# Mutations in an antibody Fv against a winged helix DNA-binding protein

The target was the winged helix DNA-binding protein of Sphingobium phenoxybenzoativorans.

Target sequence: MDSISREGGDGDRRSKIFTDGEGSNLALVARRLLKESDLRGAFFGPASFSDPAWHILLDLFVAAAERKRVSVSSLCVAARVPSSTALRWIKHLTDAGLIGRTADHEDRRRFFIHIEPQAFADMAAYLARISGGTSPVTQEMAAPRQG

Starting Fv, numbered sequentially along each chain: VH: EVQLVQSGPELKKPGASVKVSCKASGYDITNHMTNWVRQAPGQGLEWMGWIYPRAGVLTYADDFKGRFVFSLDTSVSTAYLQISSLKAEDTAVYYCERGNRFGNWGQGTLVTVSS VL: DIQVTQSPSSLSASVGDRVTITCITSTDKYYDLNWYQQKPGKVPKLLISGTYDRQPGVPSRFSGSGSGTDFTLTISSLQPEDVATYYCLQYFILLFTFGQGTKVEIK

Predicted structure:
Amino acid sequence: MDSISREGGDGDRRSKIFTDGEGSNLALVARRLLKESDLRGAFFGPASFSDPAWHILLDLFVAAAERKRVSVSSLCVAARVPSSTALRWIKHLTDAGLIGRTADHEDRRRFFIHIEPQAFADMAAYLARISGGTSPVTQEMAAPRQG
Amino acid sequence: EVQLVQSGPELKKPGASVKVSCKASGYDITNHMTNWVRQAPGQGLEWMGWIYPRAGVLTYADDFKGRFVFSLDTSVSTAYLQISSLKAEDTAVYYCERGNRFGNWGQGTLVTVSS
Amino acid sequence: DIQVTQSPSSLSASVGDRVTITCITSTDKYYDLNWYQQKPGKVPKLLISGTYDRQPGVPSRFSGSGSGTDFTLTISSLQPEDVATYYCLQYFILLFTFGQGTKVEIK
Repeated sequence: MDSISREGGDGDRRSKIFTDGEGSNLALVARRLLKESDLRGAFFGPASFSDPAWHILLDLFVAAAERKRVSVSSLCVAARVPSSTALRWIKHLTDAGLIGRTADHEDRRRFFIHIEPQAFADMAAYLARISGGTSPVTQEMAAPRQG
Repeated sequence: EVQLVQSGPELKKPGASVKVSCKASGYDITNHMTNWVRQAPGQGLEWMGWIYPRAGVLTYADDFKGRFVFSLDTSVSTAYLQISSLKAEDTAVYYCERGNRFGNWGQGTLVTVSS
Repeated sequence: DIQVTQSPSSLSASVGDRVTITCITSTDKYYDLNWYQQKPGKVPKLLISGTYDRQPGVPSRFSGSGSGTDFTLTISSLQPEDVATYYCLQYFILLFTFGQGTKVEIK
């Protein structure tokens, strides 16, 4: 039986209510992942580690957490691939229901891209899980040998 | 086809508890938010919050933090709303909903709290 | 913390009239706003998603528009079956807020 409850028996407070403070912390984790990806490309070549869908989702998560609008052109740059490739991934993610488009009410020929609520919640849960509080290396060294 | 079928009407006294069920079919409830919405007699719709099993998270609107508890049993594809320490002002129709974009609502459950 | 002010709270109009319902949000919106119709004794029904997108089966007399923080549902020619209460729904990230509702009646 797979159940989820607020009062869960193990007292889990990690069923999070997303506030500005928690969103800012997870945005820092997302930014770290983006920087890590750029660094990996610098050492080993960007062509070997291209992941435009992931970069798009991370960038949109950061933008949502920071209450910023993202134009299509800005998102193509964030994808870290040529614009035509980025546009194909933007369409793919839109068709999959992970991201959405909002017409600019001032100029309806222009669109902003946003992360959809479920995708935001999934990303927040993922980022929280990988950021499990403290550094795993430091924590492991401290825990096993009493010092 | 997507359906959400809710449990039947409840008549309760102040101080009691109630648990409303919402059985989902036609989709995997694990992969979707389930919203809860309240409508008191003659009043408007109030978003109460949501539960999302895959992400392992839930949220309550400010007015619904405390006596209102969302839960879910994926093995029977059913979401639950539990209300404890019932008050007369809890009298309302309670709806479950498959997230804001699908337009898939349960039929509603009337909970009446009276002496 | 999205706040939504819907107006009017009620209106009465003749068949064939143009009806306009407005929702004003407390913040510059970058996400979709939806419109719902609730007929007496029935569950709410999604009419328009994404500010502009009419759902399948919704008559063409229903349209949505938006400008800044102002959003509008228009019924171009009111029909007897349109007697209902109408709600907007605004979301931002993970939080959702309904407007107070507009009760539409035929006079």

All structures and effects on binding described here were computed, and none was measured in a laboratory.

Trial 1. VH p.Arg54Val appeared highly detrimental to predicted binding. In CDR-H2, Arg54 had formed a salt bridge with Asp122 on a target helix. Valine is short and uncharged, and the mutant could not be placed reliably on the target, suggesting that the charge pair was an anchor. The starting design was retained.

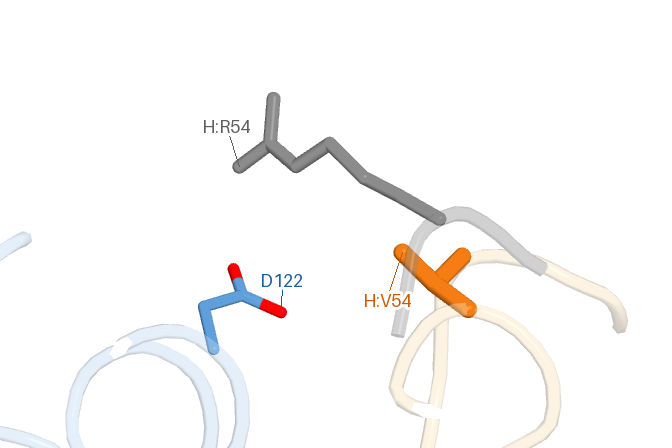
VH p.Arg54Val near target Asp122, with the old side chain gray, the new one orange and target residues blue. Dashes in these pictures mark polar contacts in a single prediction; the text follows the consensus of the predictions, so the two can differ.

Trial 2. With VH p.Asn31Leu + p.Ile51Pro, the binder was predicted to hold the target less firmly. Leu31 in CDR-H1 kept asparagine's backbone hydrogen bond to target Gln118, and CDR-H2 position 51 had no stable contact before or after. The binder shifted, and VH Met33 lost its backbone hydrogen bond to Gln118 while VH Tyr52 gained a hydrogen bond there. Proline may have strained CDR-H2, but neither mutation was tested alone. Both were dropped.

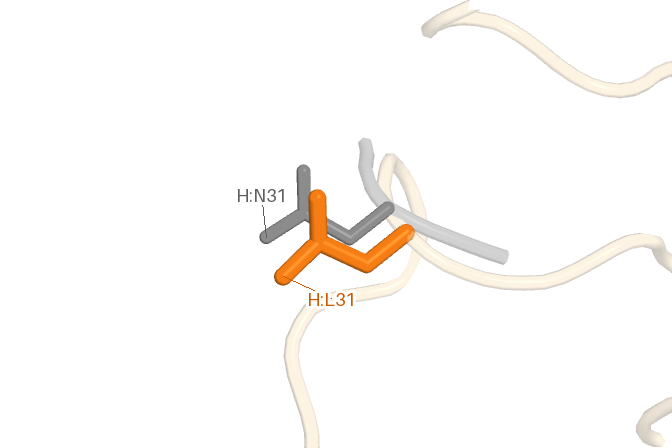
VH p.Asn31Leu, with the old binder laid onto the new pose and no target residue close enough to draw.

Trial 3. VH p.Tyr52Arg + p.Ala55Trp was tried, and modelled binding fell sharply. In CDR-H2, Tyr52 had lain against target Gln118, Ala121 and Asp122 and hydrogen-bonded to Asp122, while Ala55 had touched Ala121. The mutant had no dependable placement. Losing the ring, crowding the helix with tryptophan, or both could have been responsible, and the pair was discarded.

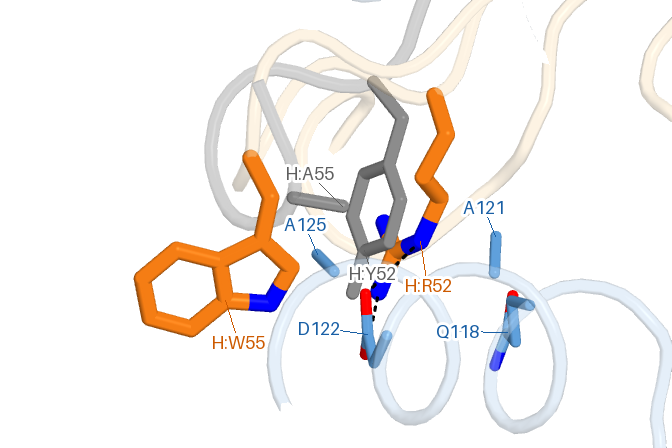
VH p.Tyr52Arg + p.Ala55Trp with target Gln118, Ala121, Asp122 and Ala125.

Trial 4. Relative to the starting design, VH p.Met33Phe + p.Phe102Tyr seemed to favor complex formation in the prediction. Phe33 in CDR-H1 kept methionine's contacts with target Pro117 and Gln118 and also reached Ala121, although the backbone hydrogen bond to Gln118 was absent. CDR-H3 position 102 made no lasting contact with either side chain. As the binder moved, VL Tyr31, Tyr52 and Ser67 engaged a target strand at Thr102 and Ala103. A flat ring plausibly suited the helix surface, but the credit could not be divided. Both mutations were carried forward.

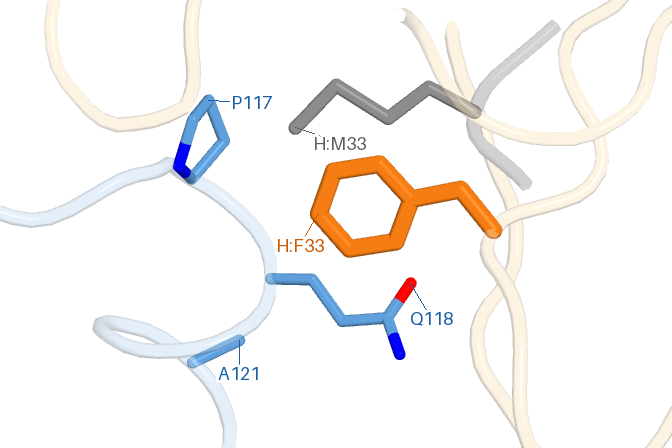
VH p.Met33Phe with target Pro117, Gln118 and Ala121.

Trial 5. VH p.Val57Met appeared beneficial to predicted binding. In the best design so far, Val57 in CDR-H2 had no persistent target contact. After an adjustment of the pose, methionine met both Phe18 in a target loop and Ala121 on the helix. Its longer, flexible side chain probably covered nonpolar surface that valine covered poorly. The mutation was kept.

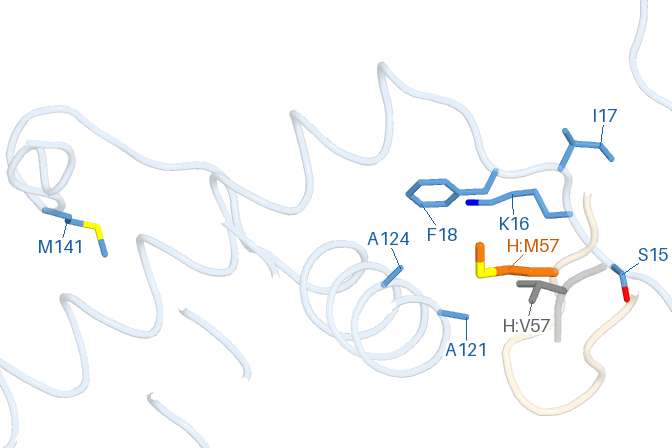
VH p.Val57Met among target residues including Phe18, Ala121 and Ala124.

Trial 6. With VL p.Tyr30Val, the binder was expected to hold the target about as firmly as the best design so far. The pose moved, but neither residue at this CDR-L1 position engaged the target consistently, so the ring seemed dispensable. Tyrosine stayed.

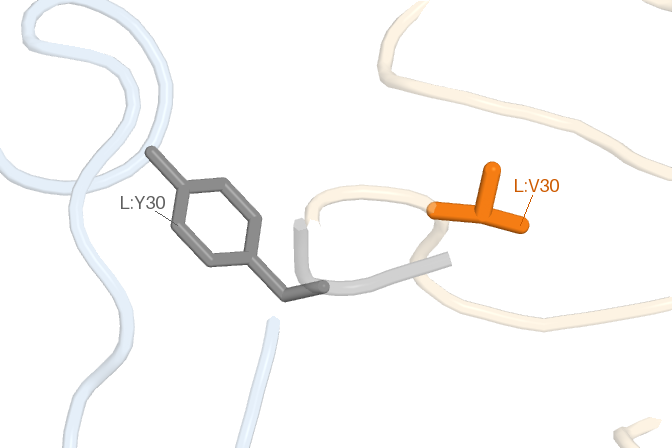
VL p.Tyr30Val, with the old binder laid onto the new pose and no target residue within drawing range.

Trial 7. VH p.Ile51Phe was tried, and modelled binding held roughly steady. Ile51 in CDR-H2 had only grazed target Ser15, whereas phenylalanine rested against it. A small polar residue offers a ring little to bury, which may explain why closer contact brought no clear gain. The mutation was not adopted.

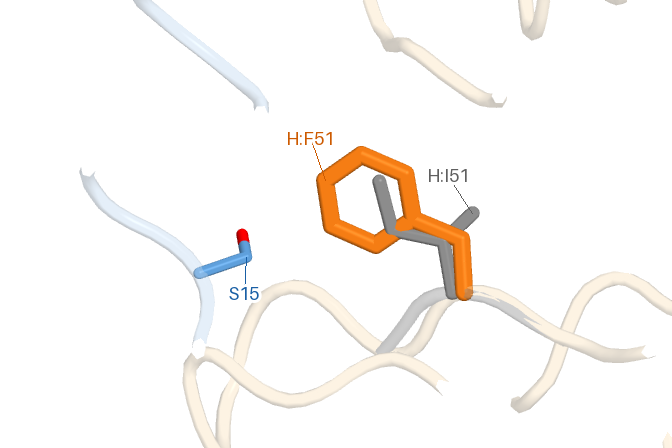
VH p.Ile51Phe beside target Ser15.

Trial 8. Relative to the best design so far, VH p.Tyr52Arg + VL p.Phe92Trp seemed to strongly disfavor complex formation in the prediction. Arg52 formed a salt bridge with target Asp122 and still touched Gln118, but lacked tyrosine's contact with Ala121. Trp92 in CDR-L3 lay against target Arg67, as phenylalanine had. The binder shifted and brought VL Tyr52 against target His105, while VH Asn31, VH Ala55 and VL Tyr31 lost their links to target Gln118, Ala121 and Thr102, respectively. Arg52 had also featured in trial 3, which hinted that the ring mattered more than another charge, though this mutation was never isolated. Neither mutation was kept.

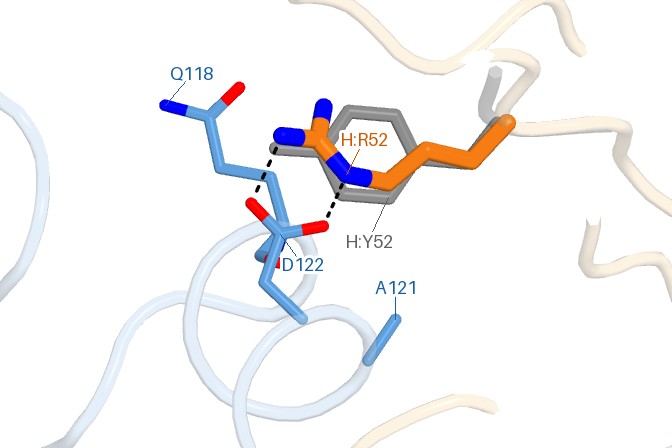
VH p.Tyr52Arg with target Gln118, Ala121 and Asp122, the old binder laid onto the new pose.

Trial 9. VH p.Ala55Ile appeared severely detrimental to predicted binding. Isoleucine kept alanine's contact with target Ala121 and extended to Ala125, but the binder was displaced. VH Met57 left target Phe18, VL Tyr31 lost its backbone hydrogen bond to target Thr102, and VL Tyr52 replaced VL Ser67 against target Ala103. The likely cause was too much bulk against the helix, consistent with the tryptophan in trial 3. Alanine was retained.

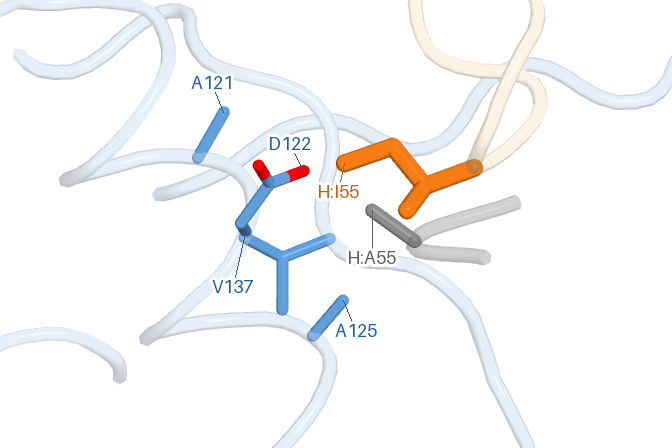
VH p.Ala55Ile with target Ala121, Asp122, Ala125 and Val137.

Trial 10. With VL p.Asp32Ser, the binder was predicted to hold the target more firmly. Asp32 in CDR-L1 had touched and hydrogen-bonded to target His114, but its negative charge sat close to target Glu116. Serine only brushed target Arg101, Thr102 and His114. In the new pose, VL Tyr52, Phe71 and Tyr91 settled against target Arg101, Thr102 and Glu116, respectively. Relief of charge repulsion probably outweighed the lost hydrogen bond. This became the best design so far.

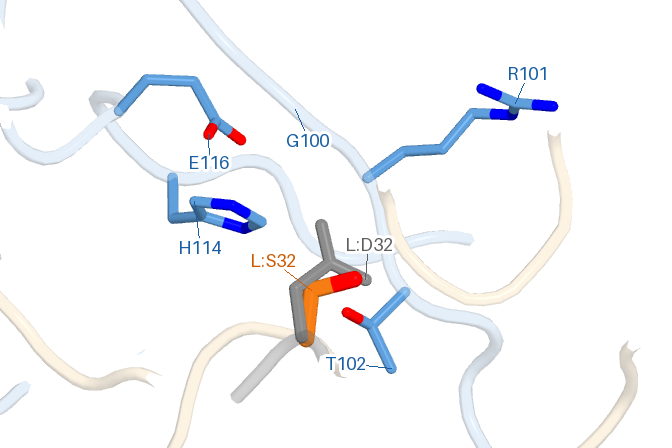
VL p.Asp32Ser with target residues including Arg101, Thr102, His114 and Glu116.

Trial 11. VH p.Asn31Asp + VL p.Phe92Tyr was tried, and modelled binding changed little. Asp31 preserved the hydrogen bond to target Gln118, as leucine had, presumably because the backbone supplied it. Tyr92 made only a glancing contact with target Arg67, where phenylalanine had sat more closely. The pair was not carried forward.

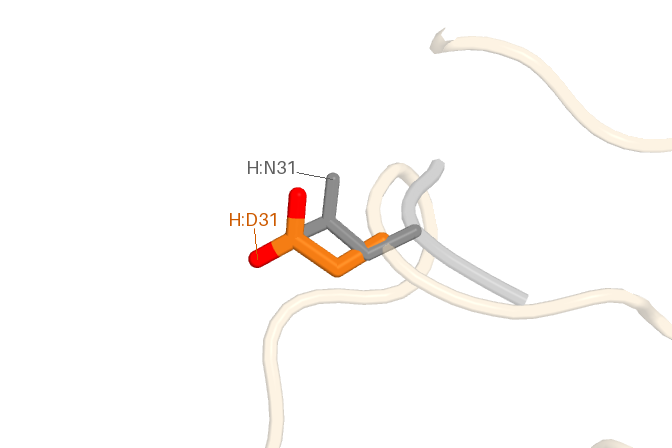
VH p.Asn31Asp, with no target residue near enough to be drawn.

Trial 12. Relative to the best design so far, VH p.Asn100Asp seemed to leave predicted complex formation essentially unaffected. Asn100 in CDR-H3 had skimmed target Glu116 and Pro117, and after a shift in pose aspartate skimmed Gln118 instead. The position was perhaps too loosely engaged for the charge to matter. Asparagine remained.

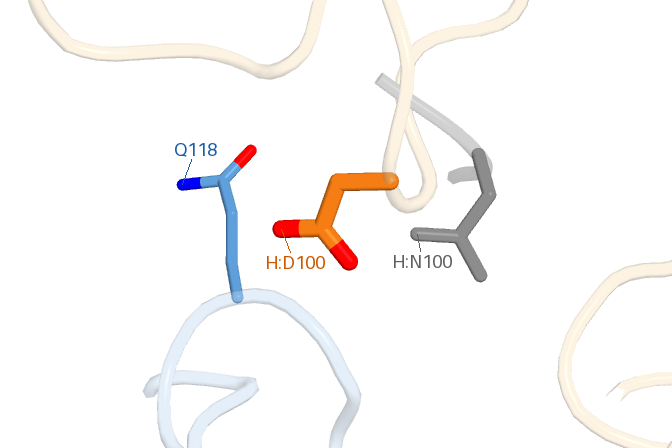
VH p.Asn100Asp near target Gln118, with the old binder laid onto the new pose.

Trial 13. VH p.Leu58Val appeared inconsequential for predicted binding. Both residues at this CDR-H2 position lay against target Ser15 and Ile17 and formed a backbone-to-backbone hydrogen bond with Lys16. The shorter side chain apparently sufficed for this partly main-chain grip on the target loop. Leucine was left in place.

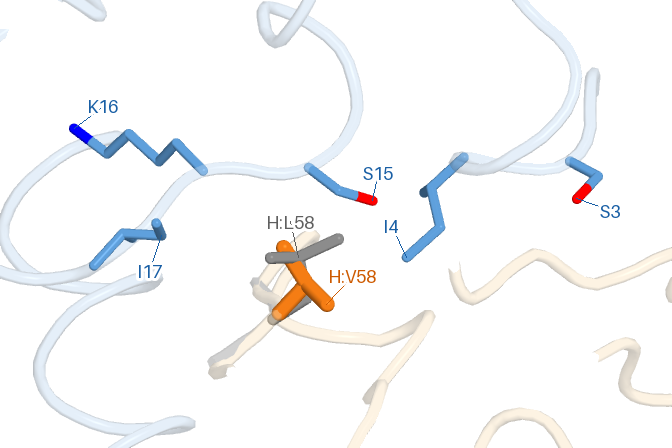
VH p.Leu58Val with target residues including Ser15, Lys16 and Ile17.

Trial 14. With VL p.Tyr31Ser, the binder was expected to hold the target about as firmly as before. Serine in CDR-L1 kept the backbone hydrogen bond to target Thr102 but gave up the ring's contact with His114. The binder shifted, and VL Tyr30 reached target Ala64 and hydrogen-bonded to the backbone of Ala63 and Ala64, possibly compensating. The mutation was not kept.

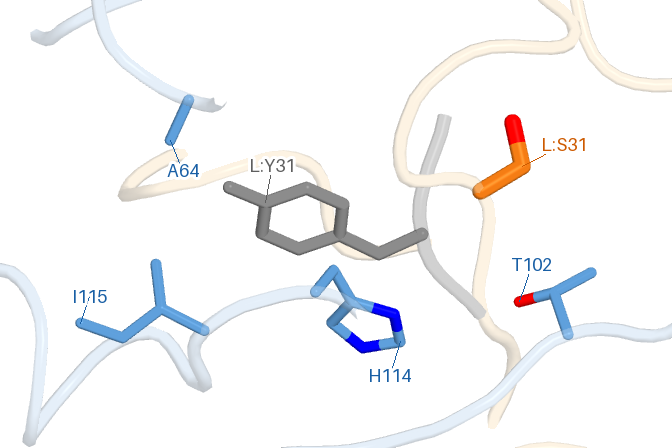
VL p.Tyr31Ser with target Ala64, Thr102, His114 and Ile115.

The best design overall came from trial 10 and carried VH p.Met33Phe + p.Val57Met + p.Phe102Tyr + VL p.Asp32Ser. It was predicted to bind far better than the starting Fv, with a confidently modelled interface.

Final design: VH: EVQLVQSGPELKKPGASVKVSCKASGYDITNHFTNWVRQAPGQGLEWMGWIYPRAGMLTYADDFKGRFVFSLDTSVSTAYLQISSLKAEDTAVYYCERGNRYGNWGQGTLVTVSS VL: DIQVTQSPSSLSASVGDRVTITCITSTDKYYSLNWYQQKPGKVPKLLISGTYDRQPGVPSRFSGSGSGTDFTLTISSLQPEDVATYYCLQYFILLFTFGQGTKVEIK

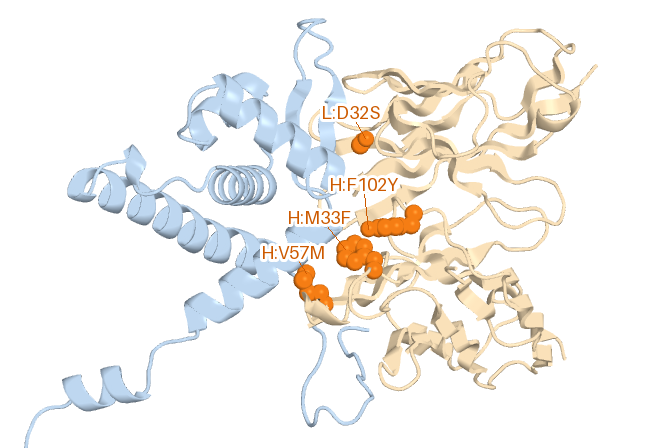
The final complex, with the target pale blue, the binder pale orange and side chains differing from the start as orange spheres.

The predictions favored a close fit to the target helix from Pro117 to Asp122, with a positive charge at VH 54 facing Asp122, tyrosine at VH 52 and a small residue at VH 55. A long nonpolar side chain at VH 57 joined target Phe18 and Ala121. Phenylalanine at VH 33 also lay on the helix, though it was tested only alongside VH Tyr102. VL Tyr91, Ile93, Leu94 and Phe96 covered the patch around target Pro117 and Phe120 but were never varied.

On the VL side, the predictions favored a small neutral residue at position 32, near target Glu116, with VL Tyr52 and Phe71 against the target strand at Arg101 and Thr102. Backbone hydrogen bonds from VH 31, VH 58 and VL 31 survived the side-chain changes tried there. The features to avoid, by these predictions, were loss of VH Arg54, bulk at VH 55, an acidic residue at VL 32 and, less certainly, arginine at VH 52 or proline at VH 51.